The target is a phosphopantetheine-binding protein from Pseudomonadota, and the binder is an antibody Fv with one heavy and one light chain. Residues are numbered sequentially along each chain as shown.

Target sequence: METLELLQEFIKRRVPNPPENVTLESKLEEVGVDSLTLLDLMFDMEDKFGVRMPDDLPRPETVGELIEIFEKLKPADAAIPNE

Starting design, the first reference: VH: EVQLQQSGPELVQPGASVKISCKTSGYTLTRHPYHWVKQSHGKSLEWIGGINHNGRRTSYKQSFKDKATLTVDKSSSTAYMELNSLTSEDSAVYYCATHGLLYWGQGTLVTVSA VL: DILLTQSPAILSVSPGERVSFSCRASQSVSDDLHWFQQRINGSPRLLIEYASQPASGIPSRFSGSGSGTDFTLTINSVESEDIADYYCQQTETLPVTFGSGTKLEIK

All structures and outcomes described here were computed from models and interface scores; none was measured in an experiment.

## Trial 1: heavy-chain p.Gly50Tyr

Gly50 sits at the start of the second heavy-chain loop, CDR-H2. In the reference it made only marginal contact with the target's Phe43. The substitution replaced a residue with no side chain by a large aromatic one.

The variant was far inferior by the score, so the starting design remained the reference. The model gave no dependable placement for Tyr50, so its contacts cannot be read. A likely reason is size: the bulky ring may not have fitted where glycine had.

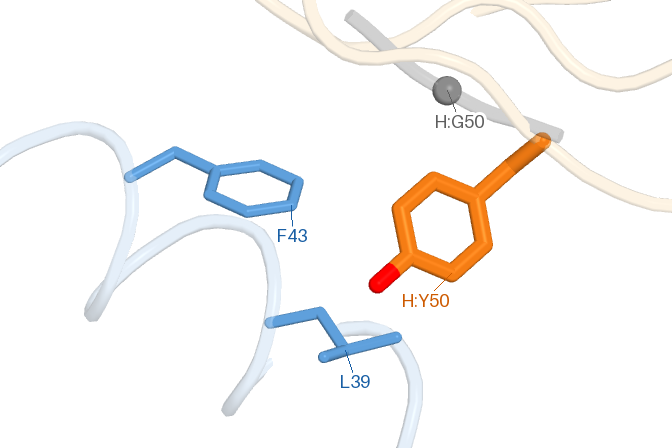
Heavy-chain p.Gly50Tyr, with the old side chain in gray, the new one in orange and the target's Leu39 and Phe43 in blue. The close-ups each come from a single predicted structure, whose polar contacts are dashed; the text counts only contacts that most of the models share.

## Trial 2: light-chain p.Gln53Lys

Gln53, in CDR-L2, hydrogen-bonded to the target's Asn17. Lysine is also polar, but longer and positively charged.

Predicted affinity was essentially unchanged, and the reference stayed in place. Lys53 made no lasting contact with the target, while light-chain Asp31 now lay near the target's Glu29, a pairing of like charges. The hydrogen bond to Asn17 probably contributed little to the score.

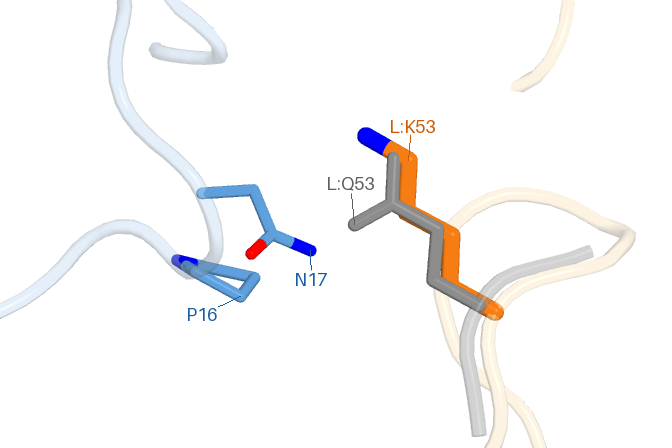
Light-chain p.Gln53Lys beside the target's Pro16 and Asn17.

## Trial 3: light-chain p.Asp32Gly

Asp32, in CDR-L1, packed against the target's Asp34 even though both carry a negative charge. Glycine removed the charge and the side chain together.

This variant was predicted to bind worse, and the reference was kept. Gly32 had no steady contact with the target. Light-chain Thr91 gained a backbone-to-backbone hydrogen bond with the target's Leu36, but that did not make up the loss. Apparently, relieving the like charges was not enough once the packing had gone too.

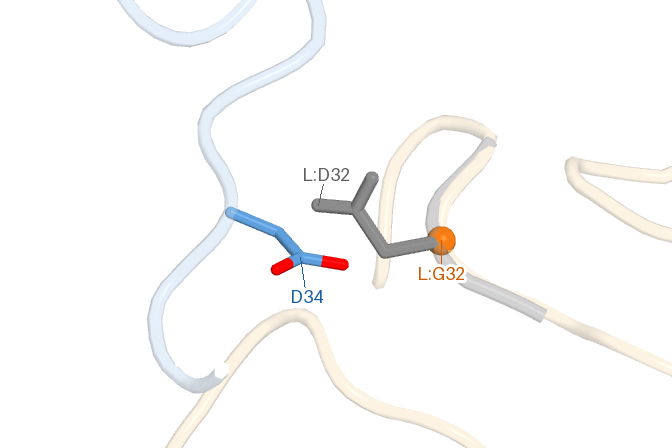
Light-chain p.Asp32Gly facing the target's Asp34.

## Trial 4: light-chain p.Asp32Gln

The same position was tried again from the same reference, in which Asp32 packed on the target's Asp34. Glutamine is uncharged but keeps a polar side chain of useful length.

The score barely moved, and the reference did not change. Gln32 still packed on Asp34, although light-chain Tyr50 lost its packing on the target's Pro16. Set beside the glycine variant, this suggests that a side chain filling the space mattered more here than removing the charge.

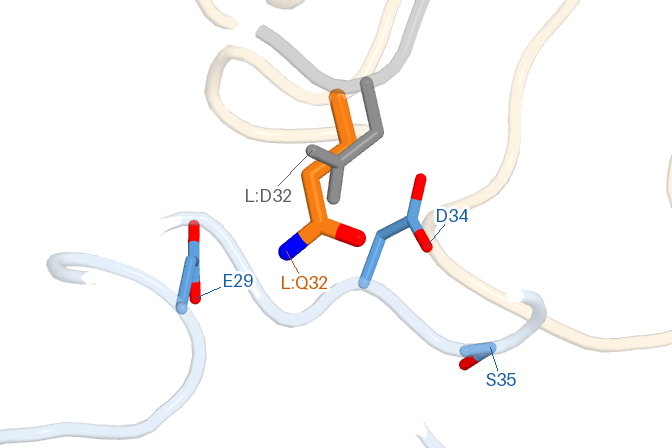
Light-chain p.Asp32Gln near the target's Glu29, Asp34 and Ser35.

## Trial 5: heavy-chain p.Asn54Ser

Asn54, in CDR-H2, hydrogen-bonded to the target's Asp47. Serine is smaller and still polar.

The variant outperformed the reference in silico and became the new reference. Ser54 bonded to Asp47 through its backbone as well as its side chain. Its neighbors joined in: heavy-chain Asn52 packed on and hydrogen-bonded to Asp47, and the backbone of His53 bonded to it too. Heavy-chain Arg57 lost its packing on the target's Arg52. The predicted gain plausibly came from this fuller set of polar contacts around an acidic residue.

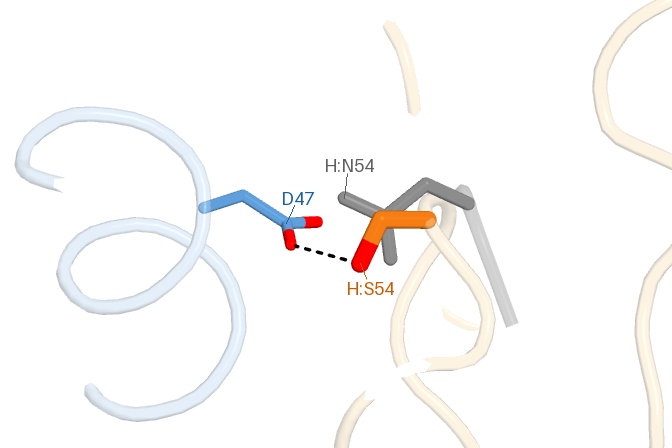
Heavy-chain p.Asn54Ser at the target's Asp47.

## Trial 6: heavy-chain p.Arg57Pro, p.Thr58Ile and p.Gly100Trp

Three substitutions were made together. Arg57, in CDR-H2, packed on the target's Phe43 and Glu46, formed salt bridges with Glu46 and Asp55, and hydrogen-bonded to the backbone of Met53, despite lying close to the like-charged Arg52. Thr58, beside it, made slight contact with Phe43. Gly100, in CDR-H3, hydrogen-bonded to the target's Asp40 through its backbone.

The combination was predicted to bind far worse, and the reference from Trial 5 held. None of the three new residues was placed reliably. Proline cannot replace arginine's positive charge, which may explain part of the loss, but the trial cannot divide the blame.

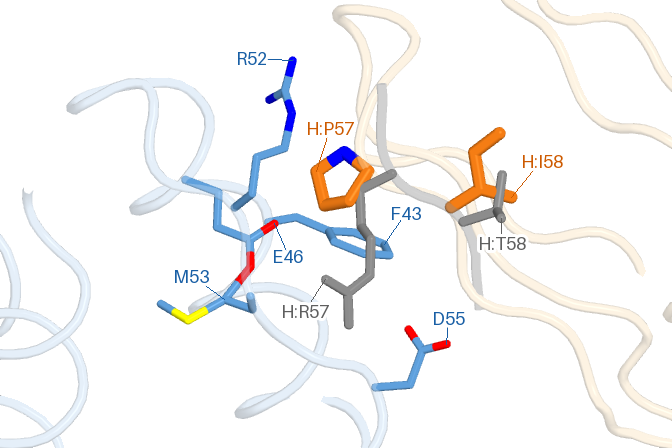
Heavy-chain p.Arg57Pro and p.Thr58Ile near the target's Phe43, Glu46, Arg52, Met53 and Asp55.

## Trial 7: heavy-chain p.Asn52Gln with light-chain p.Tyr50Phe and p.Leu94Tyr

Heavy-chain Asn52 packed on the target's Phe43 and Asp47 and hydrogen-bonded to Asp47. Light-chain Tyr50, in CDR-L2, packed on Pro16 and hydrogen-bonded to Asp34. Light-chain Leu94, in CDR-L3, packed on Ser35 and Leu39.

By the score, this variant was inferior by a wide margin, leaving the reference as it was. No new side chain had a trustworthy position, so the contacts do not explain the result or single out a culprit.

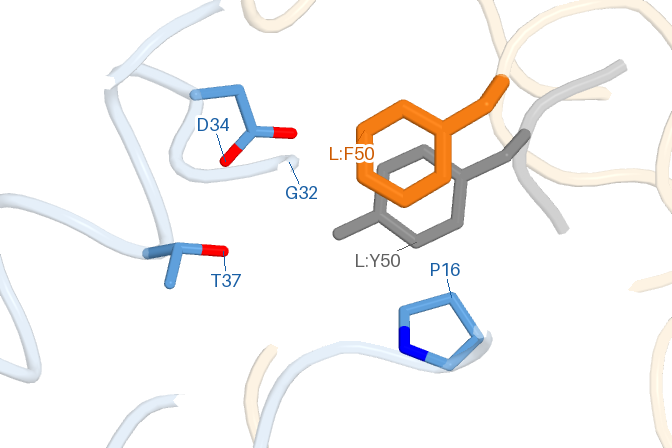
Light-chain p.Tyr50Phe near the target's Pro16, Gly32, Asp34 and Thr37.

## Trial 8: heavy-chain p.Asn52Gln

One member of the previous trio was now tested alone. Asn52 had the same contacts as before, with the target's Phe43 and Asp47. Glutamine carries the same amide group on a longer side chain.

There was no meaningful change in predicted affinity, and the reference stood. Gln52 still packed on Phe43 and Asp47, and it hydrogen-bonded to Glu46 and to the backbone of Phe43. In exchange, the backbone bond from heavy-chain His53 to Asp47 was lost. Similar polarity probably let one set of contacts stand in for another. On its own, then, this substitution did not account for the large loss in Trial 7.

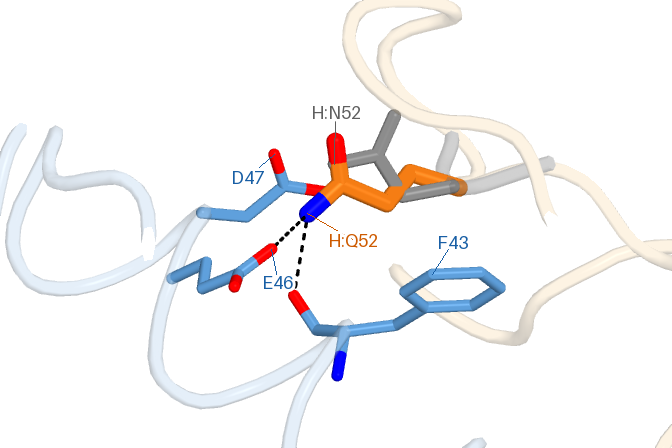
Heavy-chain p.Asn52Gln near the target's Phe43, Glu46 and Asp47.

## Trial 9: light-chain p.Asp32Phe

The light-chain position from Trials 3 and 4 was revisited. Asp32 still packed on the target's Asp34 with like charges close together. Phenylalanine is uncharged, large and aromatic.

The variant was superior by the score and became the reference. Phe32 packed on the target's Glu29, Gly32 and Asp34, and light-chain Tyr50 also gained packing on Gly32. Broader packing without a negative charge is the likely reason, and it agrees with the weaker showing of glycine and the neutral result for glutamine.

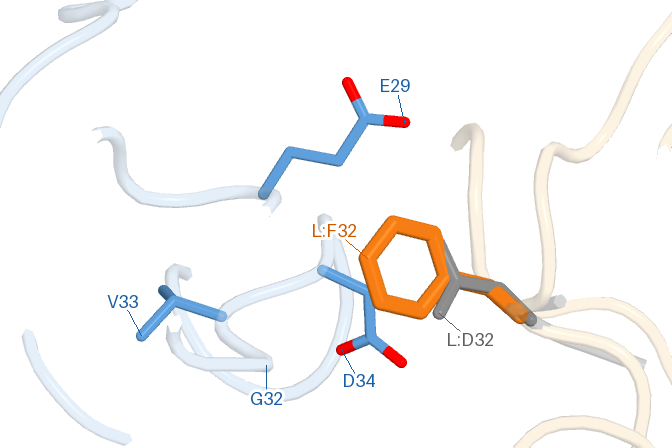
Light-chain p.Asp32Phe among the target's Glu29, Gly32, Val33 and Asp34.

## Trial 10: heavy-chain p.Ile51Tyr

Ile51, in CDR-H2, only grazed the target's Phe43. Tyrosine is larger and brings a hydroxyl group.

The variant underperformed in silico, so the reference was retained. Tyr51 touched Phe43 as lightly as isoleucine had, so the target contacts do not explain the loss. The added bulk may have disturbed the antibody itself.

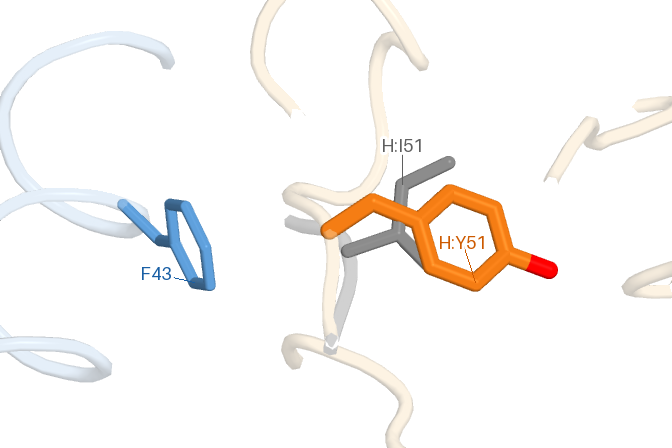
Heavy-chain p.Ile51Tyr near the target's Phe43.

## Trial 11: heavy-chain p.Gly50Leu with light-chain p.Tyr50Phe and p.Leu94Asn

Heavy-chain Gly50 made slight contact with the target's Phe43. Light-chain Tyr50 packed on Pro16 and Gly32 and hydrogen-bonded to the backbone of Gly32. Light-chain Leu94 packed on Ser35 and Leu39.

A large predicted loss followed, and the reference remained that of Trial 9. Heavy-chain Leu50 did pack on Leu39 and Phe43. However, light-chain Phe50 lost the hydrogen bond and the contact with Pro16, and Asn94 no longer packed on Leu39. Heavy-chain His35 and Ser59 also lost packing, on Asp40 and Leu39 respectively. The new contacts evidently did not compensate, but the three effects cannot be separated.

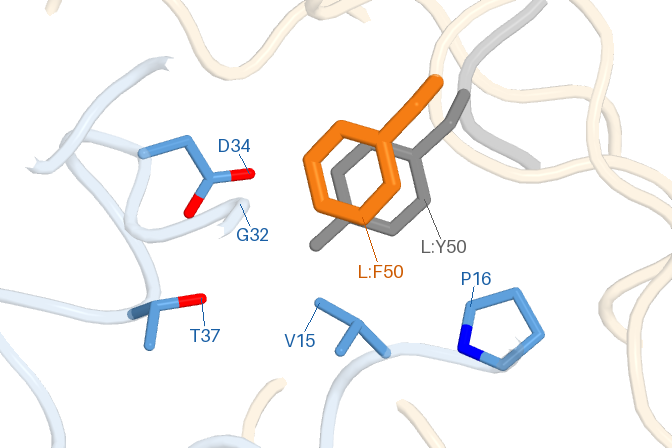
Light-chain p.Tyr50Phe near the target's Val15, Pro16, Gly32, Asp34 and Thr37.

## Trial 12: light-chain p.Thr93Asn

Thr93, in CDR-L3, lightly touched the target's Ser35. Asparagine is a little larger and also polar.

The two designs scored about equally, and the reference was not replaced. Asn93 made only faint contact with Ser35 and Arg59, so this position probably had little influence with either residue.

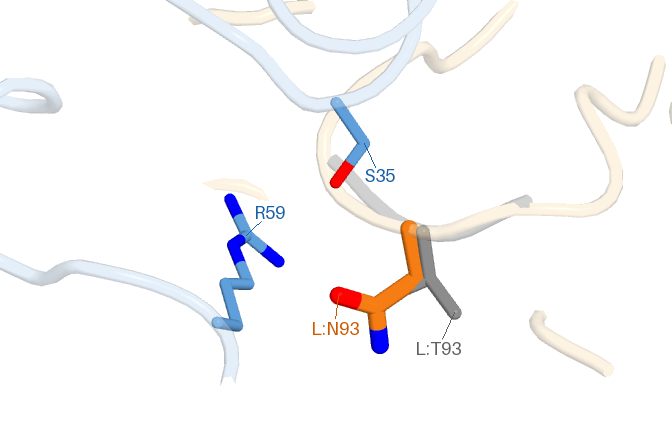
Light-chain p.Thr93Asn near the target's Ser35 and Arg59.

## Trial 13: heavy-chain p.Ile51Trp

Ile51, still only grazing the target's Phe43, was now replaced by tryptophan, the largest side chain.

The variant was predicted to bind far worse, and the reference was unchanged. Trp51 made the same faint contact with Phe43. As with tyrosine, the interface offers no direct explanation; intolerance of bulk at this position is a reasonable inference.

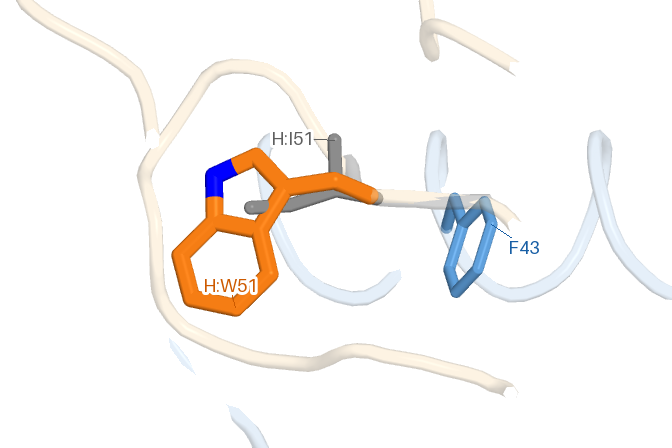
Heavy-chain p.Ile51Trp near the target's Phe43.

## Trial 14: heavy-chain p.Arg56Ser

Arg56, in CDR-H2, hydrogen-bonded to the backbone of the target's Glu46. Serine is much shorter and uncharged.

The score showed no real difference, so the reference carried on. Ser56 lost that bond and only brushed Asp47. The arginine's contact was probably worth little to the prediction.

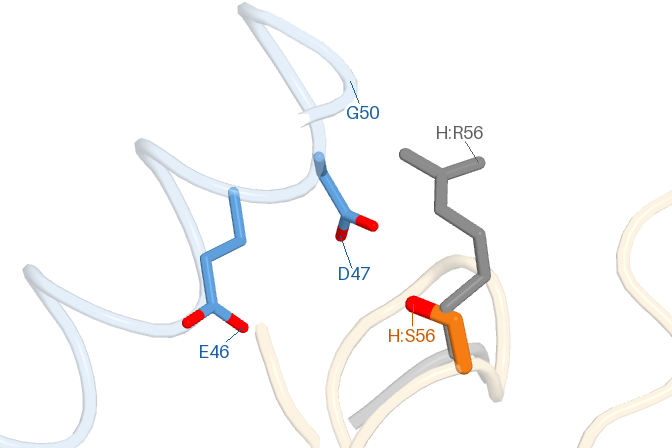
Heavy-chain p.Arg56Ser near the target's Glu46, Asp47 and Gly50.

## Trial 15: heavy-chain p.His32Glu, p.Asn52Ser and p.Ser59Met

His32, in CDR-H1, had no steady contact with the target. Asn52 packed on Phe43 and Asp47 and hydrogen-bonded to Asp47. Ser59, at the far end of CDR-H2, packed on Leu39.

Together, the three substitutions brought a predicted gain, and the variant became the reference. Glu32 formed a salt bridge with the target's Arg13, and Met59 packed on Leu39. Ser52 kept its packing on Phe43 but lost its contacts with Asp47, as did the backbone of His53. Elsewhere, heavy-chain Arg57 packed on Arg52 and His99 on Arg14. The new pair of opposite charges may have helped, but no single substitution can be credited.

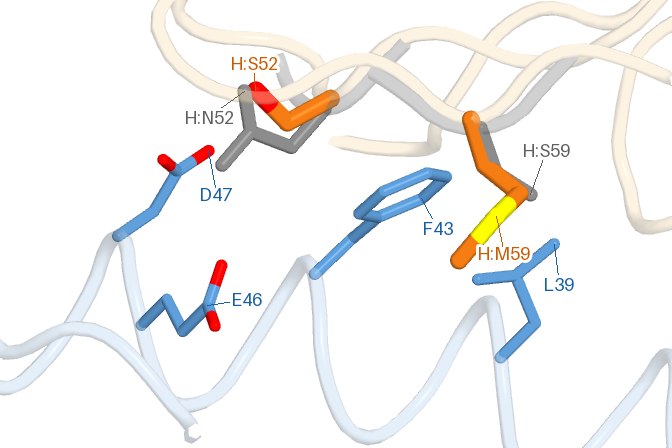
Heavy-chain p.Asn52Ser and p.Ser59Met near the target's Leu39, Phe43, Glu46 and Asp47.

## Trial 16: heavy-chain p.Gly100Asp

Gly100, in CDR-H3, hydrogen-bonded to the target's Asp40 through its backbone. Aspartate added a negatively charged side chain.

The variant was far inferior by the score, and the reference from Trial 15 stayed. Asp100 formed a salt bridge with the target's Arg14, but the backbone bond to Asp40 was gone. Placing a negative charge near Asp40 was probably unfavorable, and the salt bridge did not offset the damage.

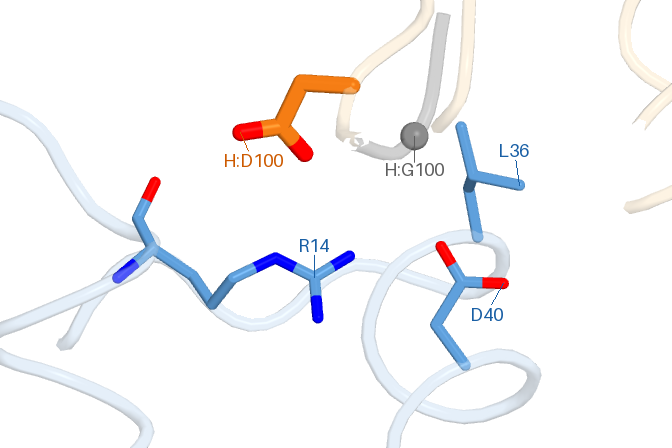
Heavy-chain p.Gly100Asp near the target's Arg14, Leu36 and Asp40.

## The final design and what this target wants

The best design overall was the Trial 15 variant. It carries heavy-chain p.His32Glu, p.Asn52Ser, p.Asn54Ser and p.Ser59Met, and light-chain p.Asp32Phe. Its predicted affinity was far higher than that of the starting design.

Final sequence: VH: EVQLQQSGPELVQPGASVKISCKTSGYTLTREPYHWVKQSHGKSLEWIGGISHSGRRTMYKQSFKDKATLTVDKSSSTAYMELNSLTSEDSAVYYCATHGLLYWGQGTLVTVSA VL: DILLTQSPAILSVSPGERVSFSCRASQSVSDFLHWFQQRINGSPRLLIEYASQPASGIPSRFSGSGSGTDFTLTINSVESEDIADYYCQQTETLPVTFGSGTKLEIK

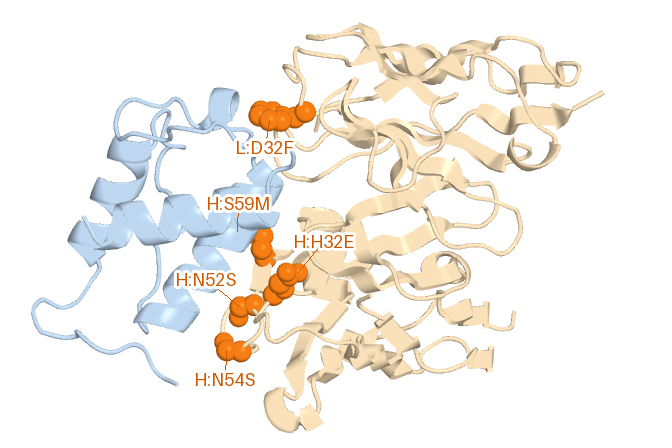
The whole final complex, with the target in pale blue, the binder in pale orange and the side chains that differ from the start as orange spheres.

The predictions favor a binder that matches both the acidic and the greasy parts of this surface. Around the target's Asp47, a small polar residue at heavy-chain position 54 suited best, with serine ahead of asparagine. Position 52 was more tolerant: glutamine was neutral there, and serine was accepted within a successful group. Arg57 pairs with the target's Glu46 and Asp55, so keeping its positive charge looks sensible, although its replacement was tested only alongside two others.

At light-chain position 32, the predictions favor a large aromatic side chain packing beside Asp34; glycine was worse and glutamine merely held level. Leu39 offers a surface for nonpolar side chains such as heavy-chain Met59 and light-chain Leu94, though neither was tested alone. Glutamate at heavy-chain position 32 may be useful opposite Arg13, with the same reservation.

The clearest warnings concern heavy-chain positions that touch the target only lightly or through backbone. Bulk at Ile51 was unfavorable twice, and Gly50 fared badly as tyrosine alone and as leucine in a group. Gly100 is best left as glycine, since aspartate alone brought a large predicted loss. Light-chain Tyr50 is also prudent to keep, but its change to phenylalanine was seen only in failing combinations. Light-chain positions 53 and 93 and heavy-chain position 56 tolerated the single substitutions tried, so they appear to carry little of the predicted binding.